Substitutions in a minibinder against an archaeal Holliday junction resolvase

The target was an archaeal Holliday junction resolvase: MFGNYSKGSRAERELINYFSEKGFSVIRAAGSGGNSLSPDMLAFRNTRQYAFECKAHDRGSLQIEKEQFLGLKKWEENTGITTFIAWRVSREGWFFLFPSYFKENECSFSISLGDAKKLGKRKEELL

The starting minibinder was: MTEEERRGMEARIEALWQEFLRRAQSLYAQNLSGEITSAQFRQMGQEALAKTTEAIRRELAKQ

This is the structural model for those sequences.
């Protein structure tokens, strides 16, 4: 129950706490299993509305299973809420990545850490 | 399923998401006014989201 999911849950709570402390009202998706119907969290402040799919992964690239990725795209299409994949990398911090930055592969969508550093927003840019 | 049935299902799913957004915006307004706390907002928002995703799951299961 708490292996890799617990690490992802800690990273998600870190992001929730950050945006809450900065004055966002935050909704977290409930559940203990995979949820491909909505992002992990939503954050609201004045005119800013964001959705985040949180990933904690200490590798040189991030891969998202194709069904999950396309579900996030459909969610964004249905809601119009700006949606980021929020990638936490130990010692590098958080990168906020538009889905359009990801490369399509046979079974996944991926982005390299190099591209995430070049293209990604840092959390302070979303305030 | 037919193309018409698929389009109908997609429209109902979109409507469920739009209904959720209206509810979330209403809860946000209540939080800003102090009517509910930030903890209440998070809980009520989470419940609303779970309700919406369950309704969407039922739509998808219809075929």
């Amino acid at each position: 129950m708490f292996g890799n999911y617990s690490k992802g849950s800690r990273a998600e709570r870190e992001l929730i706490n950050y945006f809450s402390e900065k004055g966002f009202s935050v909704i977290r998706a409930a559940g203990s299993g995979g949820n491909s119907l909505s992002p992990d969290m939503l954050a609201f402040r004045n005119t800013r509305q964001y959705a985040f799919e949180c990933k904690a992964h200490d590798r040189g690239s991030l891969q998202i299973e194709k069904e999950q990725f396309l579900g996030l795209k459909k969610w964004e299409e249905n809601t119009g809420i700006t949606t980021f994949i929020a990638w936490r990398v130990s010692r590098e911090g958080w990168f906020f990545l538009f889905p359009s930055y990801f490369k399509e592969n046979e079974c996944s969508f991926s982005i390299s850490l190099g591209d995430a550093k070049k293209l990604g927003k840092r959390k302070e840019e979303l305030l | 399923m037919t193309e018409e049935e698929r389009r109908g299902m997609e429209a109902r799913i979109e409507a469920l998401w739009q209904e959720f957004l209206r509810r979330a915006q209403s809860l946000y307004a209540q939080n800003l006014s102090g009517e509910i706390t930030s903890a209440q907002f998070r809980q009520m928002g989470q419940e609303a989201l779970a309700k919406t995703t369950e309704a969407i799951r039922r739509e998808l299961a219809k075929q």

Every structure and every effect on binding described here came from computational prediction, and none was measured.

1. The first variant carried L21I, in the binder's first helix, and it scored far above the starting design. Leucine and isoleucine both rested against the target's Thr79 and Ile81, but elsewhere binder Gln25 and Arg42 gained hydrogen bonds to target Gln49 and Ser20, respectively, and binder Tyr28 settled against target Asn46. Branching closer to the backbone may have seated the whole helix better. This variant became the current lead.

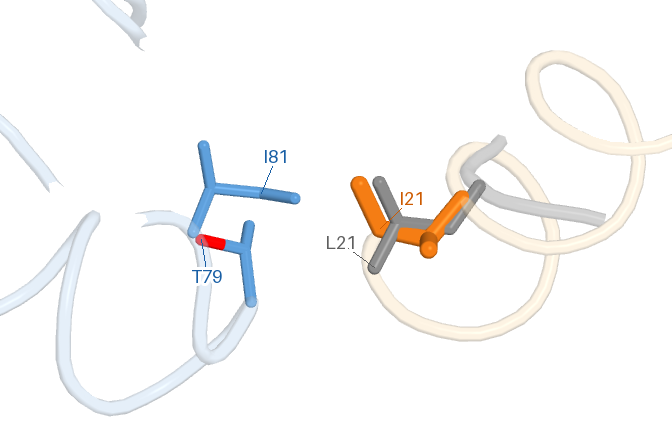
L21I, with the old side chain in gray, the new one in orange, and target Thr79 and Ile81 in blue. These views use one predicted model apiece and draw its polar contacts as dashes; the text follows the consensus of the predictions, so the two can differ.

2. With Q18Y, Y28E, F41M and L60V, predicted affinity decreased sharply. In the current lead, Gln18 bonded to the backbone of target Asn78, while the binder's Tyr28 and Phe41 both covered target Ser25 and Phe44. The variant could not be placed reliably. Losing both rings was a plausible cause, though no substitution was isolated.

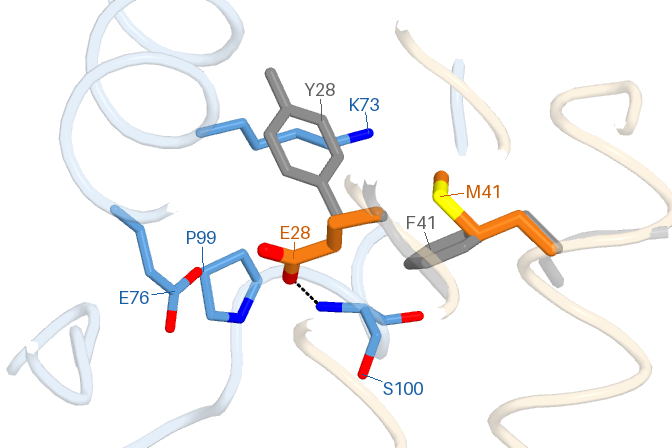
Y28E and F41M, with the old binder laid onto the new pose, near target Lys73, Glu76, Pro99 and Ser100.

3. F41Y, alone in the second helix, was predicted to bind far more weakly. Binder Phe41 had lain against Ser25, Val26, Ile27 and Phe44 on the target's strands, and with tyrosine no convincing arrangement emerged. The only addition was a hydroxyl, which suggested that this largely nonpolar patch lacked either room or a partner for it.

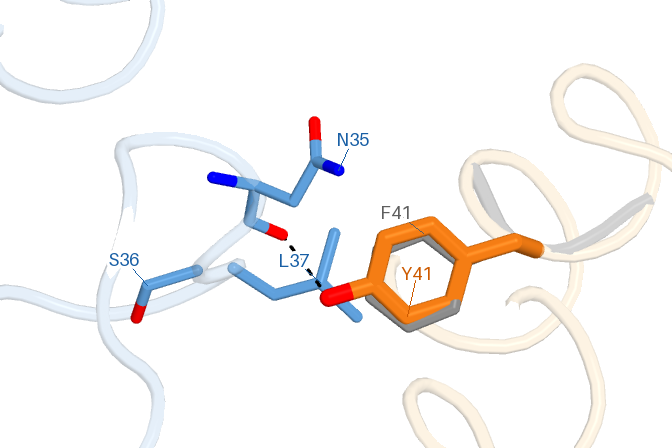
F41Y, with the old binder superimposed on the new pose, beside target Asn35, Ser36 and Leu37.

4. Next came Q25R, L27A, M44I and Q46K, which scored below the current lead. Binder Arg25 kept the bond to target Gln49, and positions 27 and 44 had no lasting contact before or after. Binder Gln46 had touched target Ala30, whereas lysine only grazed target Ile27 and Arg28, perhaps repelled by the arginine's like charge. The bond from binder Arg42 to target Ser20 also disappeared.

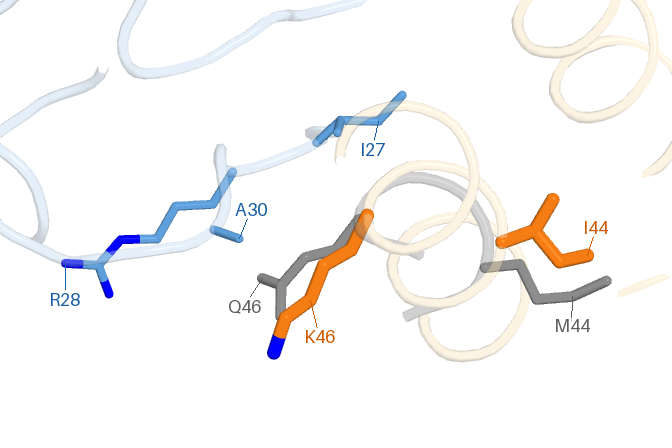
Q46K and M44I, shown with target Ile27, Arg28 and Ala30.

5. The combination of E14L, I21F, Y28I and R42F scored far below the current lead. It replaced the binder residues that met target Asn78, Thr79, Ile81, Asn46 and Ser20, and left no trustworthy pose. None of the new side chains could form a conventional hydrogen bond, and a ring at position 21 may have been too bulky, but these effects could not be separated.

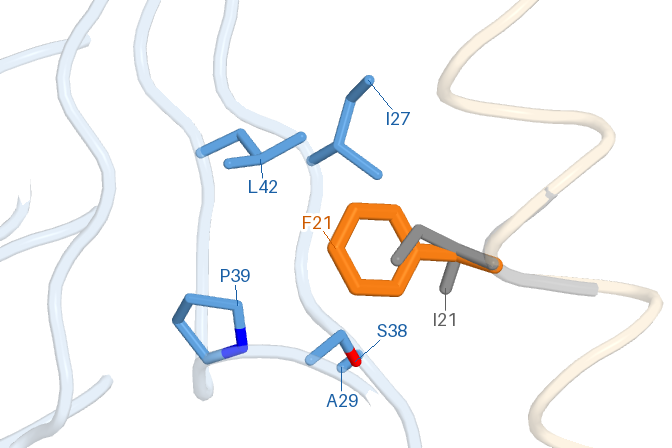
I21F, with the old binder overlaid on the new pose, among target Ile27, Ala29, Ser38, Pro39 and Leu42.

6. When N31D and L60F were made together, predicted affinity decreased steeply. Binder Asn31 had formed a hydrogen bond with target Ser25, and binder Leu60 had just reached target Leu37. The variant's placement was too uncertain to show whether the new charge, the larger ring or both were responsible.

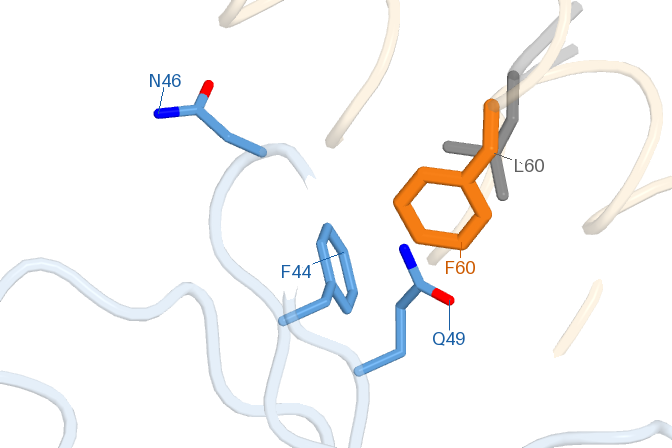
L60F, with the old binder laid onto the new pose, near target Phe44, Asn46 and Gln49.

7. S38K and R42E, a turn apart in the second helix, gave a variant predicted to bind much more tightly. Binder Ser38 had made no consistent contact, but the longer lysine bonded to the side chain of target Ser20 and the backbones of Ser20 and Phe24, and leaned on Ser25. Binder position 42 left target Ser20 for a bond to the backbone of Val26. Lysine can donate to backbone carbonyls and glutamate can accept from backbone amides, so the pair probably complemented an exposed stretch of target backbone. Both were carried into the current lead.

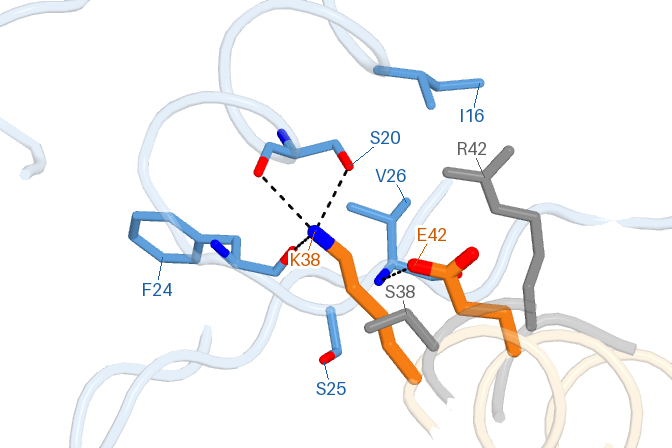
R42E and S38K, with target Ile16, Ser20, Phe24, Ser25 and Val26.

8. W17H with F41V left predicted affinity about unchanged. Binder Trp17 had spanned target Leu37, Ser38, Trp75, Asn78 and Thr79; histidine gave up the first two but added a hydrogen bond to Asn78. Binder Val41 only skimmed the target's strands. New packing elsewhere, including binder Phe20 on target Trp75 and binder Ala24 on target Phe44, may have offset the losses. Neither substitution was kept.

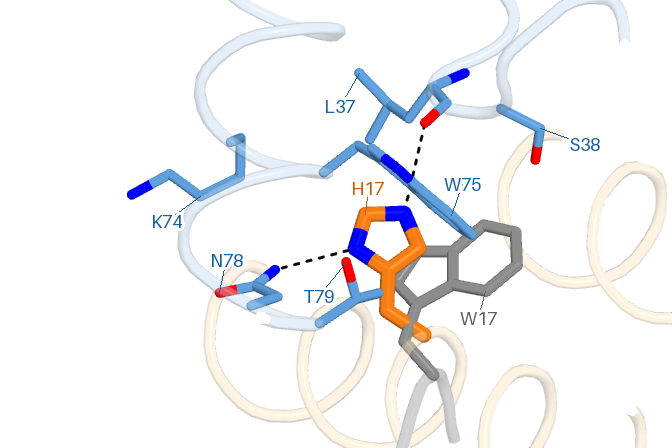
W17H, amid target Leu37, Ser38, Lys74, Trp75, Asn78 and Thr79.

9. A variant with F41S, E42R, T53I and I56Y was predicted to bind much more weakly. In the current lead, Phe41 and Glu42 engaged the target's strands, while Thr53 and Ile56 met target Leu37. No dependable pose remained. Removing a nonpolar ring and reversing the neighbouring charge could have undone the strand contacts.

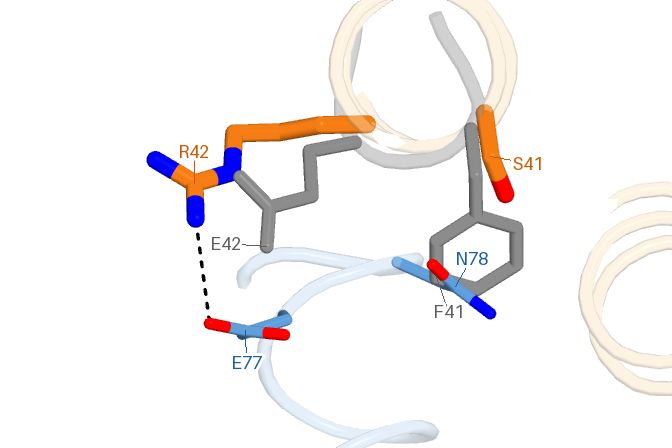
F41S and E42R, with the old binder superimposed on the new pose, beside target Glu77 and Asn78.

10. K38H, F41V, Q46V and L49S, all in the second helix, scored far below the current lead. The original residues had lined the target from Ser20 to Ala30, and their replacements could not be located with confidence. Since F41V had been tolerated in variant 8, suspicion fell more on losing the hydrogen bonds of binder Lys38, or the packing of binder Leu49 against target Ile27 and Ala29.

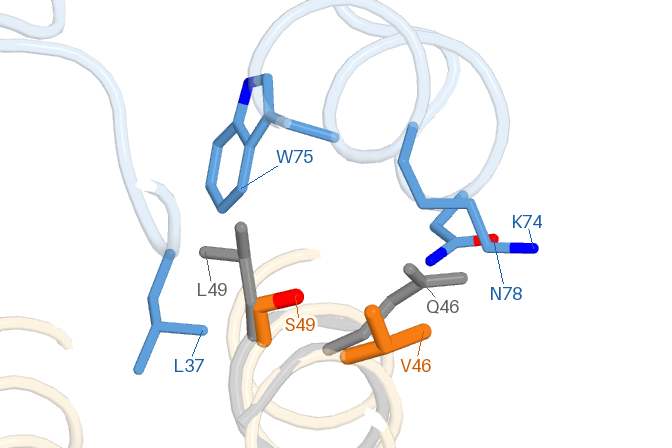
L49S and Q46V, with the old binder overlaid on the new pose, near target Leu37, Lys74, Trp75 and Asn78.

11. With E14K, Q25R, Q46A and I56V, predicted affinity increased. Binder Lys14 stayed against target Asn78, and binder Arg25 added packing to the existing bond with target Gln49. The binder's smaller Ala46 and Val56 made only glancing contact, and its Trp17 lost touch with target Leu37. The arginine's extra packing may have helped, although Q25R had also appeared in the lower-scoring variant 4, so no single substitution could take the credit. All four entered the current lead.

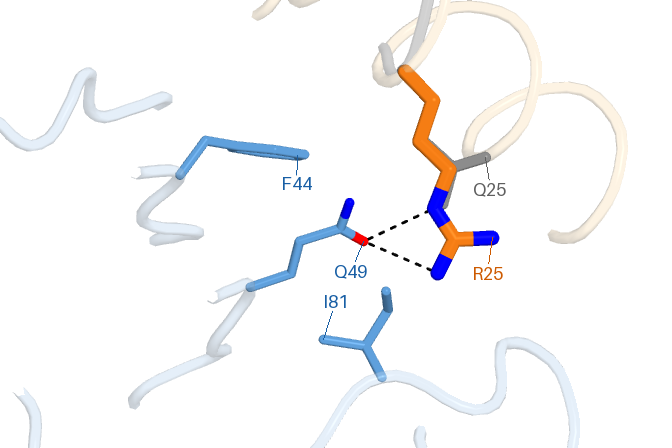
Q25R, with target Phe44, Gln49 and Ile81.

12. The set I13V, I21A, L32F and F41N brought a large decrease in predicted affinity. Binder Ile13 and Leu32 had been marginal to the interface, but Ile21 had covered target Thr79 and Ile81, and Phe41 target Ser25, Ile27 and Phe44. Stripping nonpolar surface from both helices probably explained why no credible complex emerged.

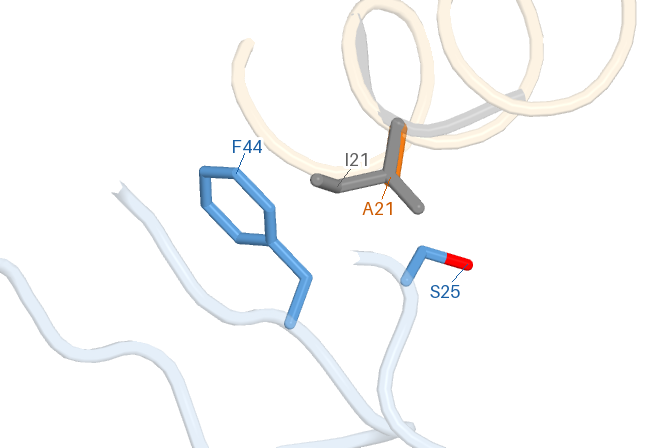
I21A, with the old binder laid onto the new pose, beside target Ser25 and Phe44.

13. E10R and F20A, in the first helix, were together predicted to bind more weakly. Binder Glu10 had only brushed target Lys74, while binder Phe20 had rested on target Leu42. Neither replacement held a contact. Binder Leu49 now reached Leu42, but the missing ring remained the likelier cause of the decline.

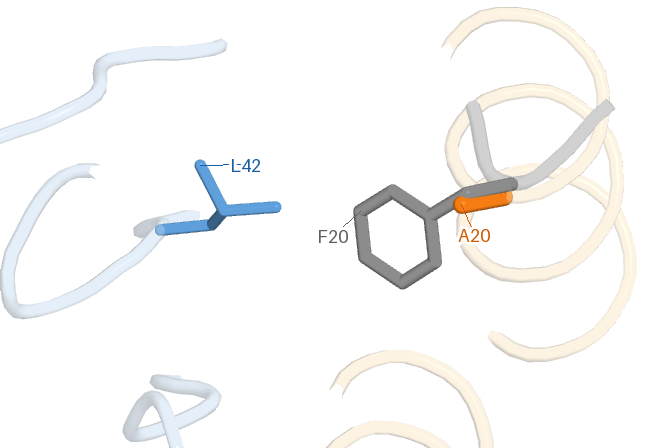
F20A, shown with target Leu42.

14. S26A, N31Q, A39S and T53I scored about level with the current lead and were not retained. Binder positions 26 and 39 stayed out of regular contact, and Gln31 preserved the amide's hydrogen bond to target Ser25. Binder Ile53 reached target Ser38 as well as Leu37, while binder Tyr28 slipped off target Ser25, small shifts that may have cancelled.

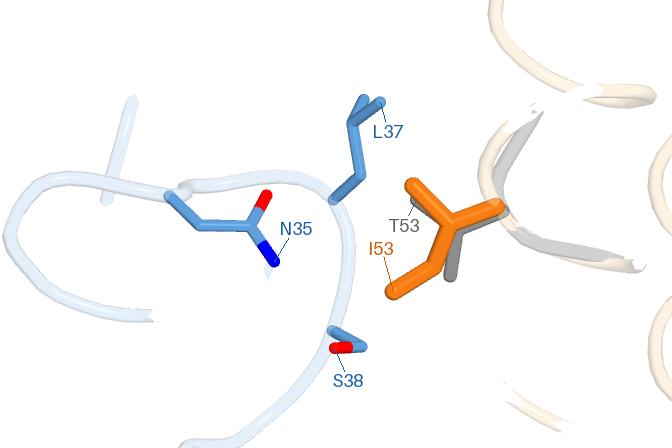
T53I, beside target Asn35, Leu37 and Ser38.

15. After K14H, W17E, Y28V and L49W, predicted affinity decreased. Binder His14 still met target Asn78, and Trp49 spread widely, over target Ile27 to Ala29 and Pro39 to Leu42. However, binder Glu17 lost target Ser38 and Thr79, despite bonding to Asn78, and binder Val28 lost target Arg45 and Asn46. The bond from binder Asn31 to target Ser25 went too. Broader contact at one site apparently did not repay the losses at others.

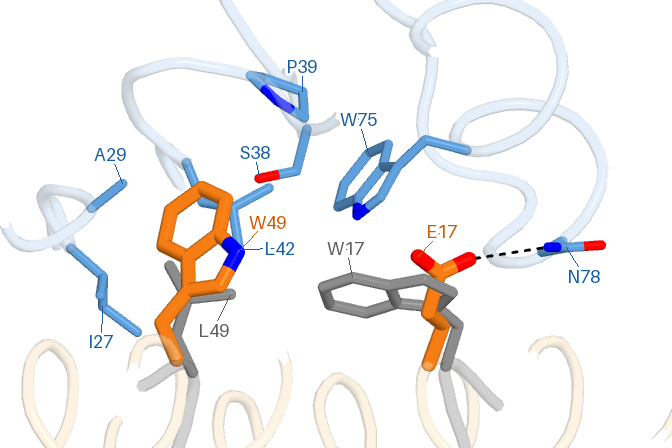
L49W and W17E, with target Ile27, Ala29, Ser38, Pro39, Leu42, Trp75 and Asn78.

16. Pairing T53I with R57E, late in the second helix, made little difference to predicted affinity. Both original residues had touched target Leu37; glutamate still did, while isoleucine made only faint contact. Binder Phe20 also parted from target Leu42. The tolerated reversal suggested that charge at position 57 mattered little, and the current lead stood.

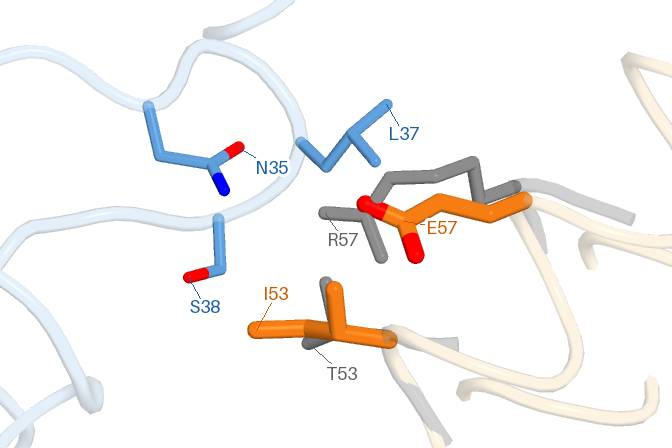
T53I and R57E, near target Asn35, Leu37 and Ser38.

17. The variant bearing A24F, R25W, Y28Q and A46S scored far below the current lead. The binder shifted, with Phe24 against target Ile27 and Ser46 still peripheral. Binder Trp25 lost the bond to target Gln49, and Gln28 scarcely reached target Phe44 and Asn46, where tyrosine had packed and bonded. The binder's Asn31 and Lys38 lost hydrogen bonds as well. Added bulk and the missing tyrosine may together have unseated the first helix.

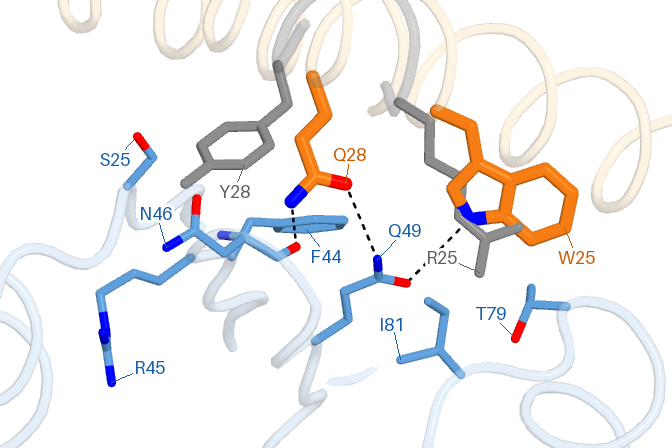
Y28Q and R25W, with target Ser25, Phe44, Arg45, Asn46, Gln49, Thr79 and Ile81.

18. K38R, on its own, was predicted to bind about as tightly as the current lead. Like lysine, the binder's arginine bonded to the backbones of target Ser20 and Phe24; it lost the bond to the Ser20 side chain and added contact with Gly23. Either long, positively charged donor seemed to serve, and lysine was kept.

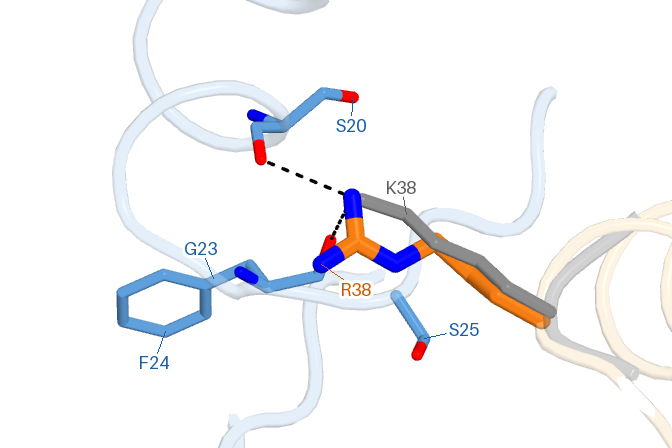
K38R, beside target Ser20, Gly23, Phe24 and Ser25.

The best design overall was variant 11, carrying E14K, L21I, Q25R, S38K, R42E, Q46A and I56V. It scored far above the start, with a confidently predicted interface, and its sequence was: MTEEERRGMEARIKALWQEFIRRARSLYAQNLSGEITKAQFEQMGAEALAKTTEAVRRELAKQ

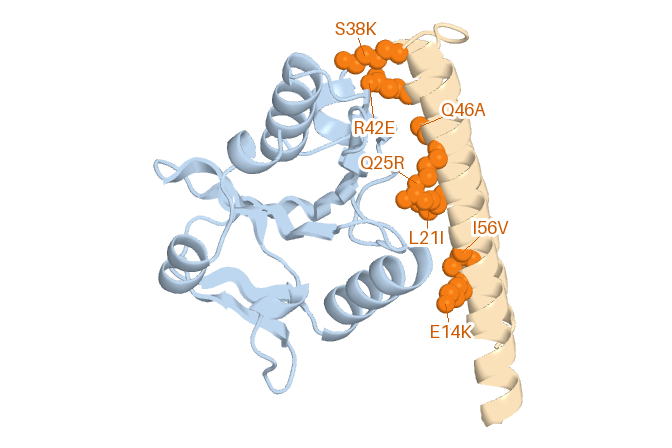
The whole final complex, with the target in pale blue, the binder in pale orange and side chains that differ from the start as orange spheres.

On the binder's first helix, the predictions favored isoleucine over leucine at position 21, against target Thr79 and Ile81. With less direct support, they favored phenylalanine at 20 on target Leu42, a ring at 17 by target Trp75, and tyrosine at 28 to cover target Phe44 and bond to the Asn46 backbone. Hydrogen-bonding side chains at 25 and 31 suited target Gln49 and Ser25.

On the second helix, they favored lysine or arginine at 38 together with glutamate at 42, addressing the target's backbone at Ser20, Phe24 and Val26. Nonpolar residues at 41 and 49 suited the patch around target Ile27, while binder positions 53 and 57 were more permissive. The clearest thing to avoid was tyrosine at 41. Combined substitutions also argued against small polar residues at 41 or 49, lysine at 46, and replacing the binder's Tyr28.